# Fitting a nanobody to a DUF4783 domain

The target is a DUF4783 domain-containing protein from a Saprospiraceae bacterium, and the binder is a nanobody, numbered sequentially along its chain. All structures and binding effects described here are computed, and none is measured.

Target sequence: MKTLLLSFVVVTSLAVDQNMESIYQAMSSGQVDQLLAQMDDQIELHVLDHQTIYDKSLVRNHLQKFFQDHKPKSCQPIHKGANKSDETSFTIAKLTTEDGEYRVFFYFKQQGDKFLIQEMRIDQD

Starting design: QVQLQESGGGLVQAGGSLRLSCAASGNISGSPPMGWYRQAPGKEREFVAAILSRGKILYADSVKGRFTISRDNAKNTVYLQMNSLKPEDTAVYYCASPMSPYWGQGTQVTVSS

This is the structural model for those sequences.
Amino acid sequence: MKTLLLSFVVVTSLAVDQNMESIYQAMSSGQVDQLLAQMDDQIELHVLDHQTIYDKSLVRNHLQKFFQDHKPKSCQPIHKGANKSDETSFTIAKLTTEDGEYRVFFYFKQQGDKFLIQEMRIDQD
Amino acid sequence: QVQLQESGGGLVQAGGSLRLSCAASGNISGSPPMGWYRQAPGKEREFVAAILSRGKILYADSVKGRFTISRDNAKNTVYLQMNSLKPEDTAVYYCASPMSPYWGQGTQVTVSS
Repeated sequence: MKTLLLSFVVVTSLAVDQNMESIYQAMSSGQVDQLLAQMDDQIELHVLDHQTIYDKSLVRNHLQKFFQDHKPKSCQPIHKGANKSDETSFTIAKLTTEDGEYRVFFYFKQQGDKFLIQEMRIDQD
Repeated sequence: QVQLQESGGGLVQAGGSLRLSCAASGNISGSPPMGWYRQAPGKEREFVAAILSRGKILYADSVKGRFTISRDNAKNTVYLQMNSLKPEDTAVYYCASPMSPYWGQGTQVTVSS
């Protein structure tokens, strides 16, 4: 009996889940450099009602400010979707902070052997 | 406080078409990602289609080529045009956005053979 398709699917799903887990852990502890390390160079960042940032060199300060103003406690996924033919996926997570709850959107696209964040959006819950 | 309302479901014969609408109301910032999910009886909710902030579109493989997602930003409404419907498409269809983490009531789509 050959289960190569099942084995491939399981391995791929586990690797993506572990990558997303490290992102959620970074969000829950406000570890901006860990998030930056998983971002594509052409990242798009939207934080609340602020203007969208397209320049990765500006992302650090904007995320640091957000986490300073909204100290995180936890980050848990709510929704996800994937397009296997384009090797893209997204997730929406609930970010709980000391002053409230926020929804965080991540869009991933495969770059070589890993998925990198191409878009991140934080909205007030 | 963004509210999402699905509409446009119904009963249709296989091969037919339906168009679903997801209207967003409340304080909306930018052009947020919006998408469609569905849940058939006894199954888990599954992804169907999404339209992202820059207009990138994602489809589940099972609907690609038959379903088309589009957005009218002036109305804050996302549409799902469903063509060549199959009995396997029977489900309650829900829309979702990062601006609204709660599931709505959904809209029932029933495709008869």

The starting design lies across a set of target strands. Its framework residues Y37, F47 and W103 cover the target's H79, G81 and F90, while P33 in CDR1 and A50, L52 and L58 in CDR2 meet the aromatic surface of target F90, F105 and Y107. CDR3 rests against target I92, R103 and F105. Polar links surround this center: binder S29 bonds to target H46 and R121, binder S53 to target E119, and binder R54 and K56 form salt bridges with target E44 and D86, respectively.

Each step adds mutations to the best design so far, which changes only when a variant surpasses it.

## Step 1: L52->F and L58->Q

Introduced together, L52->F and L58->Q are a predicted setback for binding. These CDR2 leucines cover target F90, F105 and Y107, and without them no reliable complex emerges. Extra bulk at 52 or a polar amide at 58 could disturb that fit.

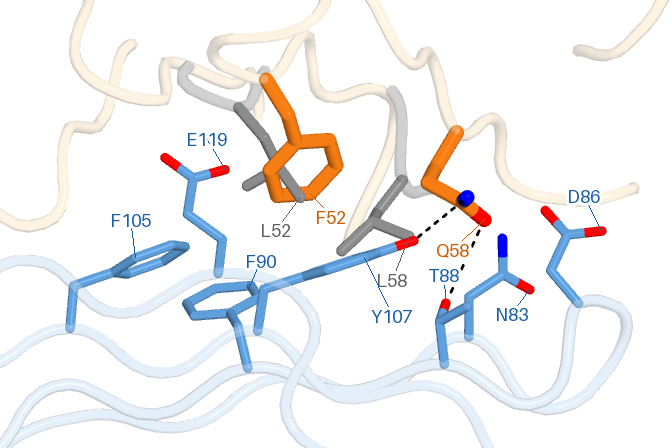
L52->F and L58->Q near target F90, F105 and Y107, with old side chains gray, new ones orange and target residues blue. These views use one predicted model apiece and draw its polar contacts as dashes; the text goes by what most predictions agree on, which may be fewer bonds.

## Step 2: S29->Q and K56->Y

Between the S29->Q, K56->Y variant and the starting design, the predicted advantage goes to the starting design. The mutations replace the CDR1 serine that bonds to target H46 and R121, and the CDR2 lysine that pairs with target D86. The variant cannot be placed with confidence, so the cause remains open.

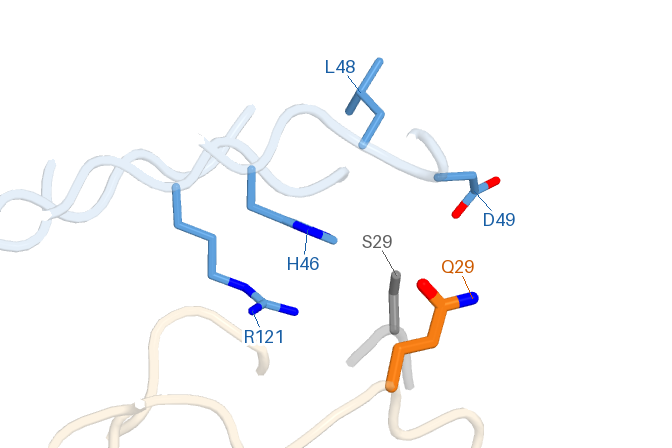
S29->Q beside target H46, L48, D49 and R121.

## Step 3: S53->R and S100->D

S53->R with S100->D probably makes a better binder, according to the prediction. In CDR2, R53 gives up the serine's hydrogen bond to target E119 and lies against target R121, despite their shared positive charge. In CDR3, where S100 only grazed target R103, D100 makes a backbone hydrogen bond to target H79.

The nanobody also resettles: its L52 reaches target F90, its D61 bonds to the backbone of target S85, and its L58 leaves target F90 and Y107. The gain may come from this new seating as a whole. Both mutations are carried forward.

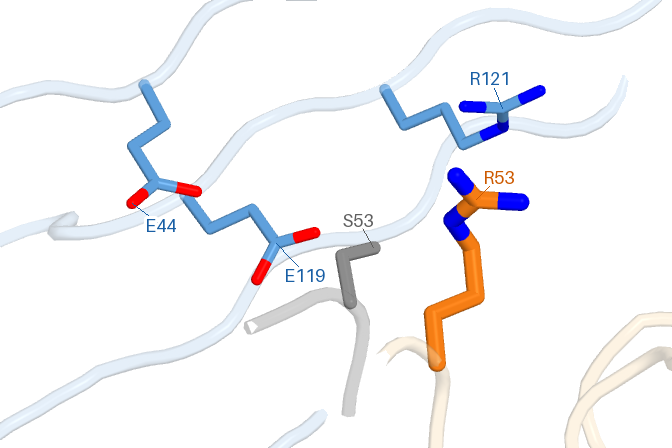
S53->R among target E44, E119 and R121.

## Step 4: L52->F, R53->S and P98->V

L52->F, R53->S and P98->V amount to a loss in predicted binding. F52 keeps target F90 and F105 but loses Y107, and S53 finds no lasting partner. V98 in CDR3 retains the proline's contacts with target F90 and I92 and adds H79. The losses in CDR2 may outweigh that addition, or the loop may need proline's rigidity.

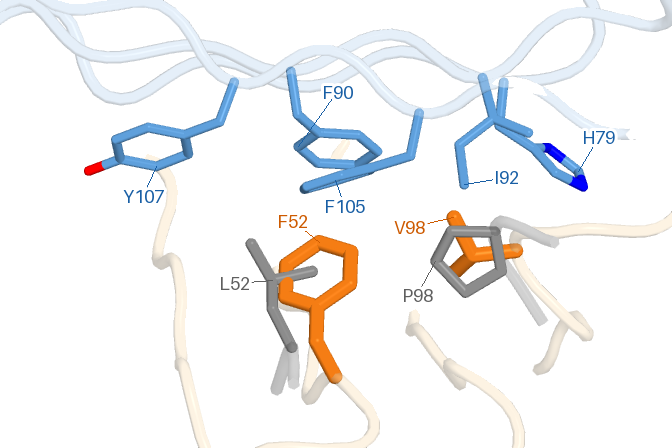
P98->V and L52->F with target H79, F90, I92, F105 and Y107.

## Step 5: L58->F and P98->D

Compared with the best design so far, the L58->F, P98->D variant is predicted to bind far worse. F58 spreads beyond the leucine's partners, target T88 and S89, onto A82, N83, F90 and Y107. D98 forms a salt bridge with target R103 but abandons F90 and I92, and binder L52 loses target Y107. A charge may be a poor substitute for a nonpolar ring beside this hydrophobic patch.

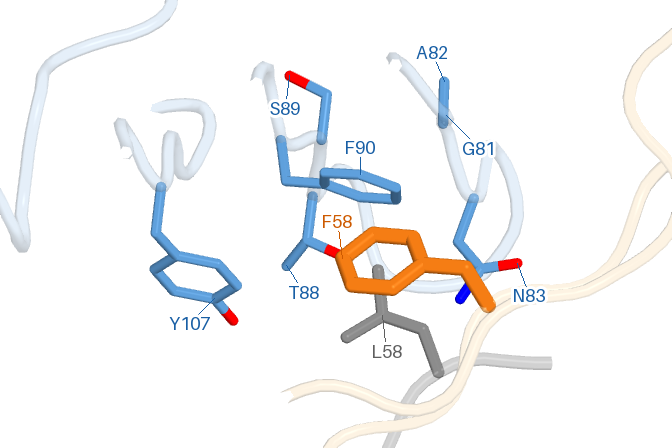
L58->F against target A82, N83, T88, S89, F90 and Y107.

## Step 6: L58->M and D100->T

In this binder, L58->M and D100->T are a neutral change for predicted binding. M58 reaches the same broad patch as F58 did, while T100 loses the backbone bond to target H79 and only skims the surface. The effects may cancel, or both may be small. Neither mutation is kept.

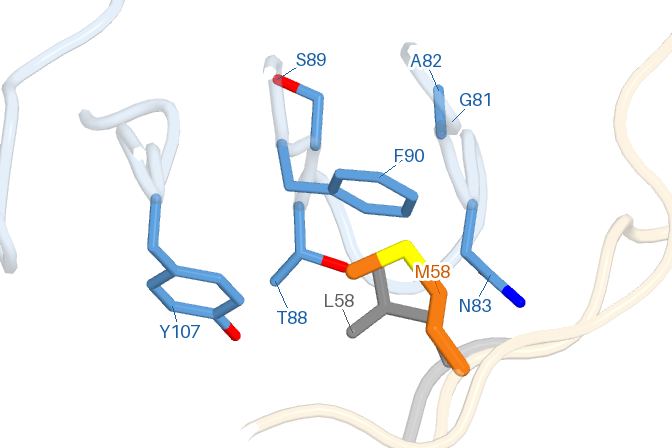
L58->M against target A82, N83, T88, S89, F90 and Y107.

## Step 7: K56->R and S97->V

Set against the best design so far, K56->R with S97->V gives a predicted tie. Binder K56 by now leans on target Y107 and pairs with target E119, and arginine does both as well. V97 in CDR3 loses a backbone hydrogen bond to target H79, apparently at little cost. The best design so far stands.

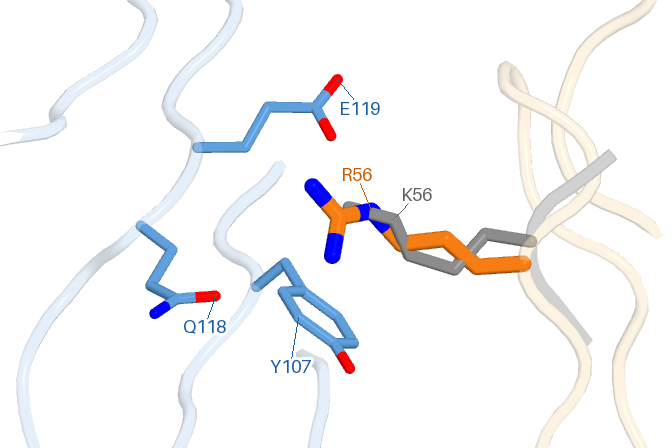
K56->R near target Y107, Q118 and E119.

## Step 8: A50->P, R53->S and K56->I

The CDR2 mutations A50->P, R53->S and K56->I are expected to yield a better binder. P50 has less contact with target F90 than alanine had. S53 leaves target R121 and recovers its hydrogen bond to E119, while I56 gives up the salt bridge to E119 but stays on Y107, a suitable neighbor for a nonpolar side chain.

The binder moves again, bringing its P32 onto target R121 and its L58 onto target N83 and F90, while its L52 leaves target F90 and F105. Proline may help by restricting the backbone, but no mutation can be credited alone. All three are carried forward.

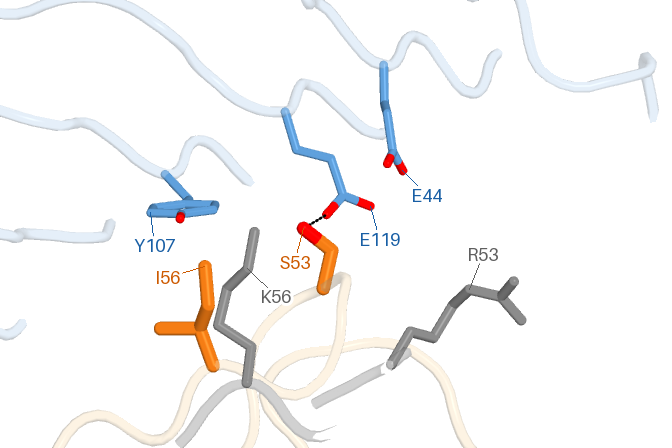
R53->S and K56->I near target E44, Y107 and E119, with the old binder laid onto the new pose.

## Step 9: P50->A, R54->K and L58->I

P50->A, R54->K and L58->I bring a large loss in predicted binding. A50 regains target F90, but K54 loses the salt bridge to target E44, and I58 exchanges target N83 and T88 for Y107. As the nanobody repositions, its P32, P33 and L52 come away from target R121, F105 and Y107, respectively. Even conservative changes in CDR2 seem able to loosen CDR1.

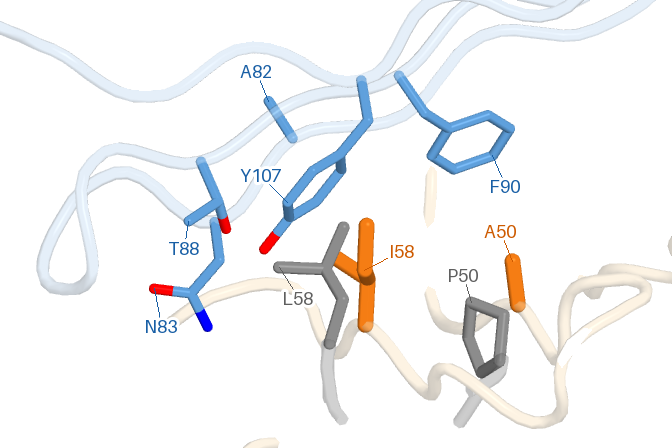
L58->I and P50->A near target N83, T88, F90 and Y107.

## Step 10: S53->R and P101->D

The S53->R, P101->D variant is judged worse in predicted binding than the best design so far. R53 turns the hydrogen bond with target E119 into a salt bridge, and D101 in CDR3 adds a salt bridge to the proline's contact with target R103. However, binder D100 now lies close to target D123. That repulsion, or the loss of proline's stiffness, may outweigh the new ion pairs.

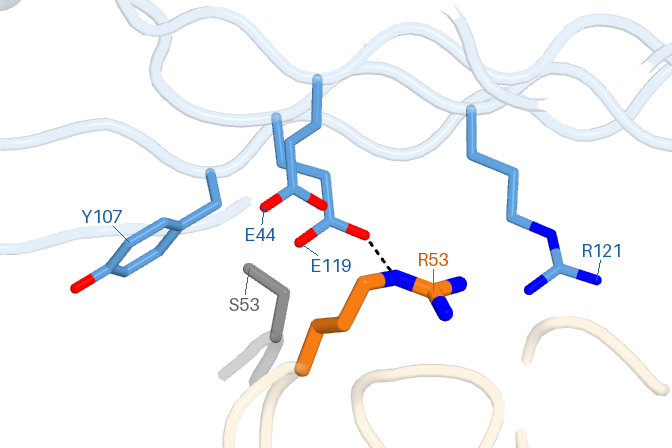
S53->R among target E44, Y107, E119 and R121.

## Step 11: P98->L and P101->D

Placed in CDR3, P98->L and P101->D are a large predicted setback. L98 still touches target I92, while D101 leaves target R103 for a hydrogen bond to H79. In CDR1, P32 loses target R121, and P33 loses target I92 and F105. The CDR3 prolines may hold a shape that lets the neighboring loop sit down.

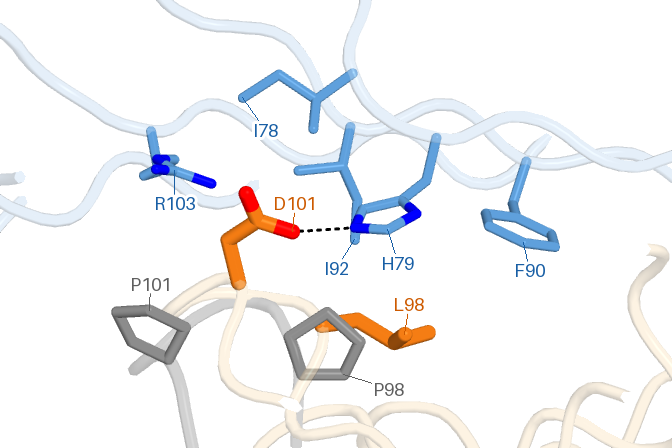
P98->L and P101->D near target H79, F90, I92 and R103.

## Step 12: S31->N and R54->K

S31->N with R54->K draws level with the best design so far in predicted binding. Position 31 of CDR1 only brushes target R121, whether serine or asparagine. K54 this time preserves the salt bridge to target E44, suggesting that lysine can serve when the pairing survives. Neither mutation is adopted.

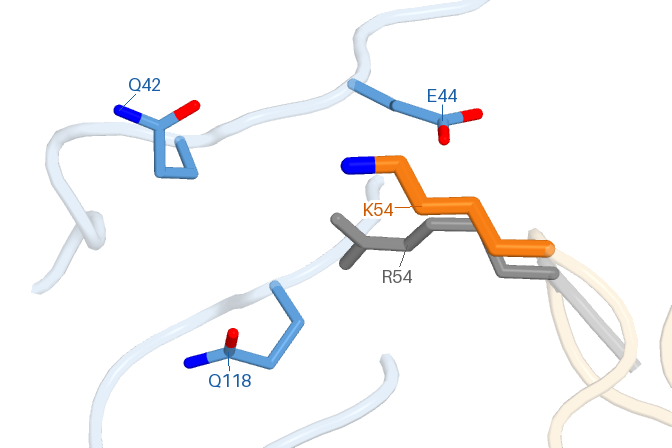
R54->K beside target Q42, E44 and Q118.

## Step 13: P32->R and L58->M

P32->R with L58->M is predicted to make a far worse binder. R32 in CDR1 gains a salt bridge with target D123, but loses the proline's contact with F105 and puts a positive charge beside R121. Binder P33 also loses target I92. M58 keeps the leucine's partners, adds target S89 and was part of a tie in step 6, so R32 is the likelier cause.

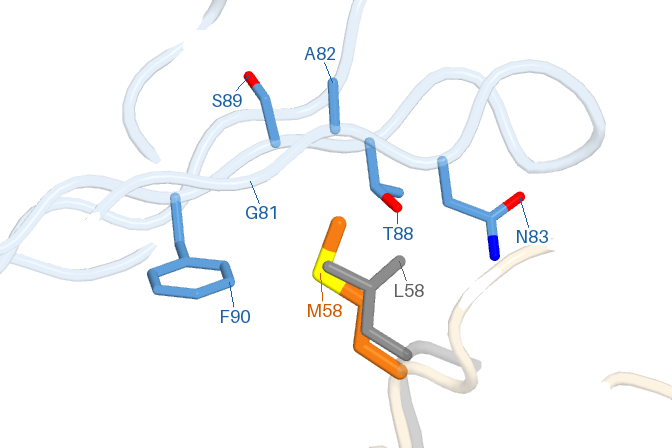
L58->M near target N83, T88, S89 and F90.

## Step 14: P50->V and Y59->F

P50->V and Y59->F are a heavy loss for predicted binding, and leave no dependable model of the complex. Binder P50 has only slight contact with target F90, and binder Y59 bonds to target N83 through its backbone, which phenylalanine could also do. These contacts do not explain the result.

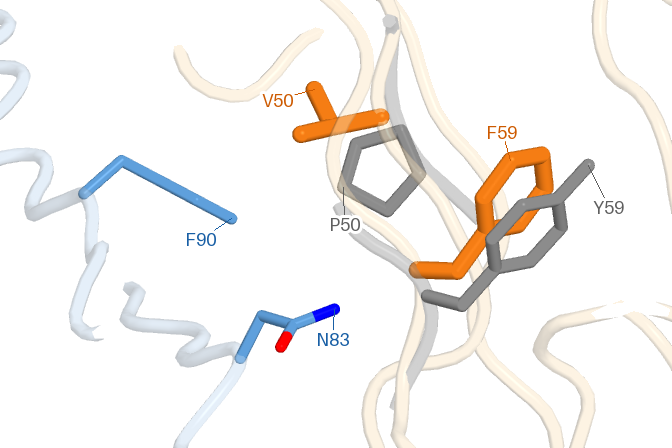
Y59->F and P50->V near target N83 and F90.

## Step 15: S31->V and L58->Y

Weighed against the best design so far, the S31->V, L58->Y variant is predicted to bind far worse, and its placement is uncertain. Binder S31 has little contact to lose, whereas L58 fits against target N83, T88 and F90. Tyrosine may be too bulky there, although valine could also disturb CDR1.

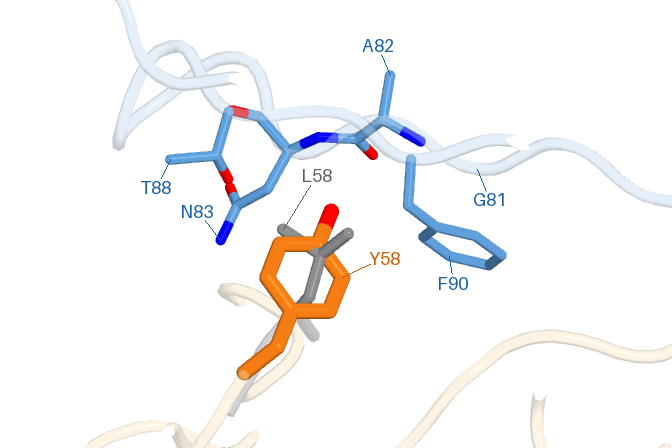
S31->V is not drawn in this view of L58->Y near target A82, N83, T88 and F90.

## Step 16: P33->M and S53->R

Introduced into this binder, P33->M and S53->R are a predicted improvement. M33 in CDR1 meets the same target residues as proline, F90, I92 and F105, and its flexible nonpolar chain may fill the space between them better. R53 forms a salt bridge with target E119 and a hydrogen bond to target T52, though it remains near R121. In the framework, F47 and D61 gain contact with target N83, which binder L58 releases, and D61 bonds to the backbone of target S85.

S53->R also appeared in step 10, so its value seems to depend on the accompanying mutation. Both changes are carried forward.

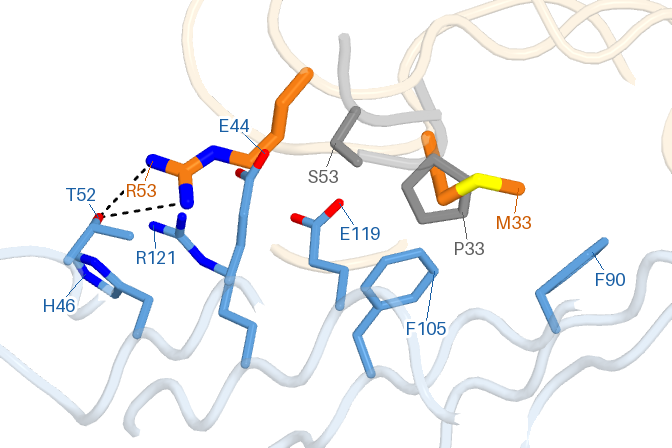
S53->R and P33->M near target T52, F90, F105, E119 and R121.

## Step 17: R54->K and P101->D

Between the R54->K, P101->D variant and the best design so far, the prediction favors the existing design. K54 keeps the salt bridge to target E44. As in step 10, D101 pairs with target R103 while binder D100 comes close to target D123. Since R54->K was tolerated in step 12, suspicion falls on P101->D.

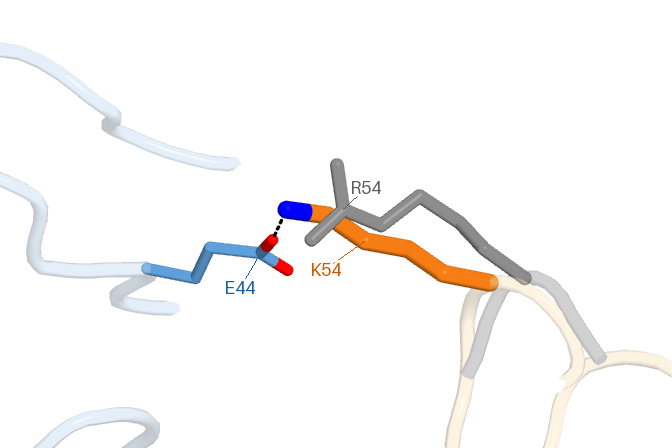
R54->K beside target E44.

## Step 18: G30->V, L52->F and P98->V

G30->V, L52->F and P98->V are expected to give a far worse binder, for which no trustworthy pose is found. Binder G30 scarcely meets target R121, but L52 covers target F105 and Y107, and P98 rests on target I92. The last two mutations also featured in the loss at step 4, and replacing glycine may further strain CDR1.

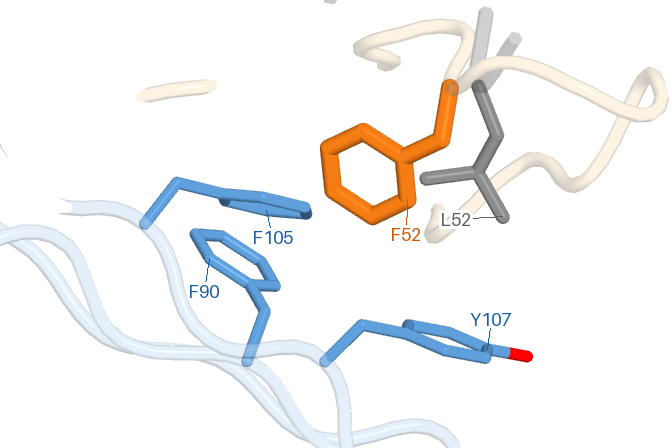
L52->F near target F90, F105 and Y107.

## The final design

The best design overall comes from step 16 and carries P33->M, A50->P, S53->R, K56->I and S100->D. It is predicted to bind far better than the starting design, and its interface is modelled with confidence.

Final design: QVQLQESGGGLVQAGGSLRLSCAASGNISGSPMMGWYRQAPGKEREFVAPILRRGIILYADSVKGRFTISRDNAKNTVYLQMNSLKPEDTAVYYCASPMDPYWGQGTQVTVSS

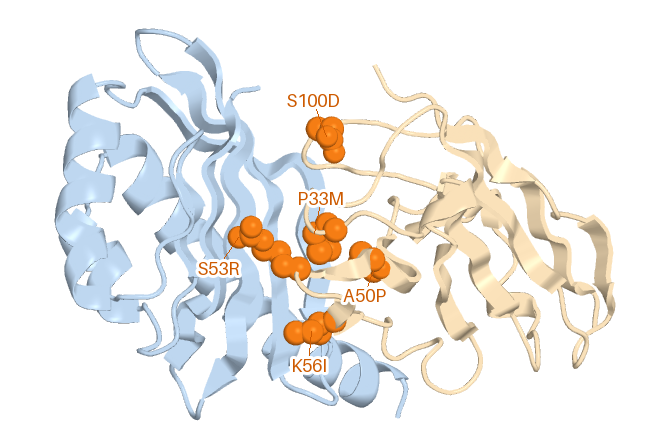
The whole final complex, with the target pale blue, the binder pale orange and the side chains that differ from the start as orange spheres.

## What this target wants from a binder

The predictions favor nonpolar coverage of target F90, I92, F105 and Y107, supplied by binder P32, M33, F47, L52, L58 and P98. Binder M99 extends that coverage toward target R103, V104, R121 and D123, while Y37 covers target H79. The favored design also has P50 and I56, which arrived together and may help seat CDR2.

At the rim, the predictions favor positive side chains at binder 54 for target E44 and at binder 64 for target D86. Binder 53 suits a partner for target E119, either serine or arginine depending on its surroundings. Binder D61 and the backbone of Y59 supply hydrogen bonds to the target loop from N83 to S85.

The predictions discourage aromatic rings at binder 52 and 58, and replacement of the prolines at 32, 50, 98 and 101, although these changes were always tested alongside others. New salt bridges to target R103 or D123 do not rescue variants that give up those prolines. A new charge is best judged by all its neighbors and by the nonpolar fit it may displace.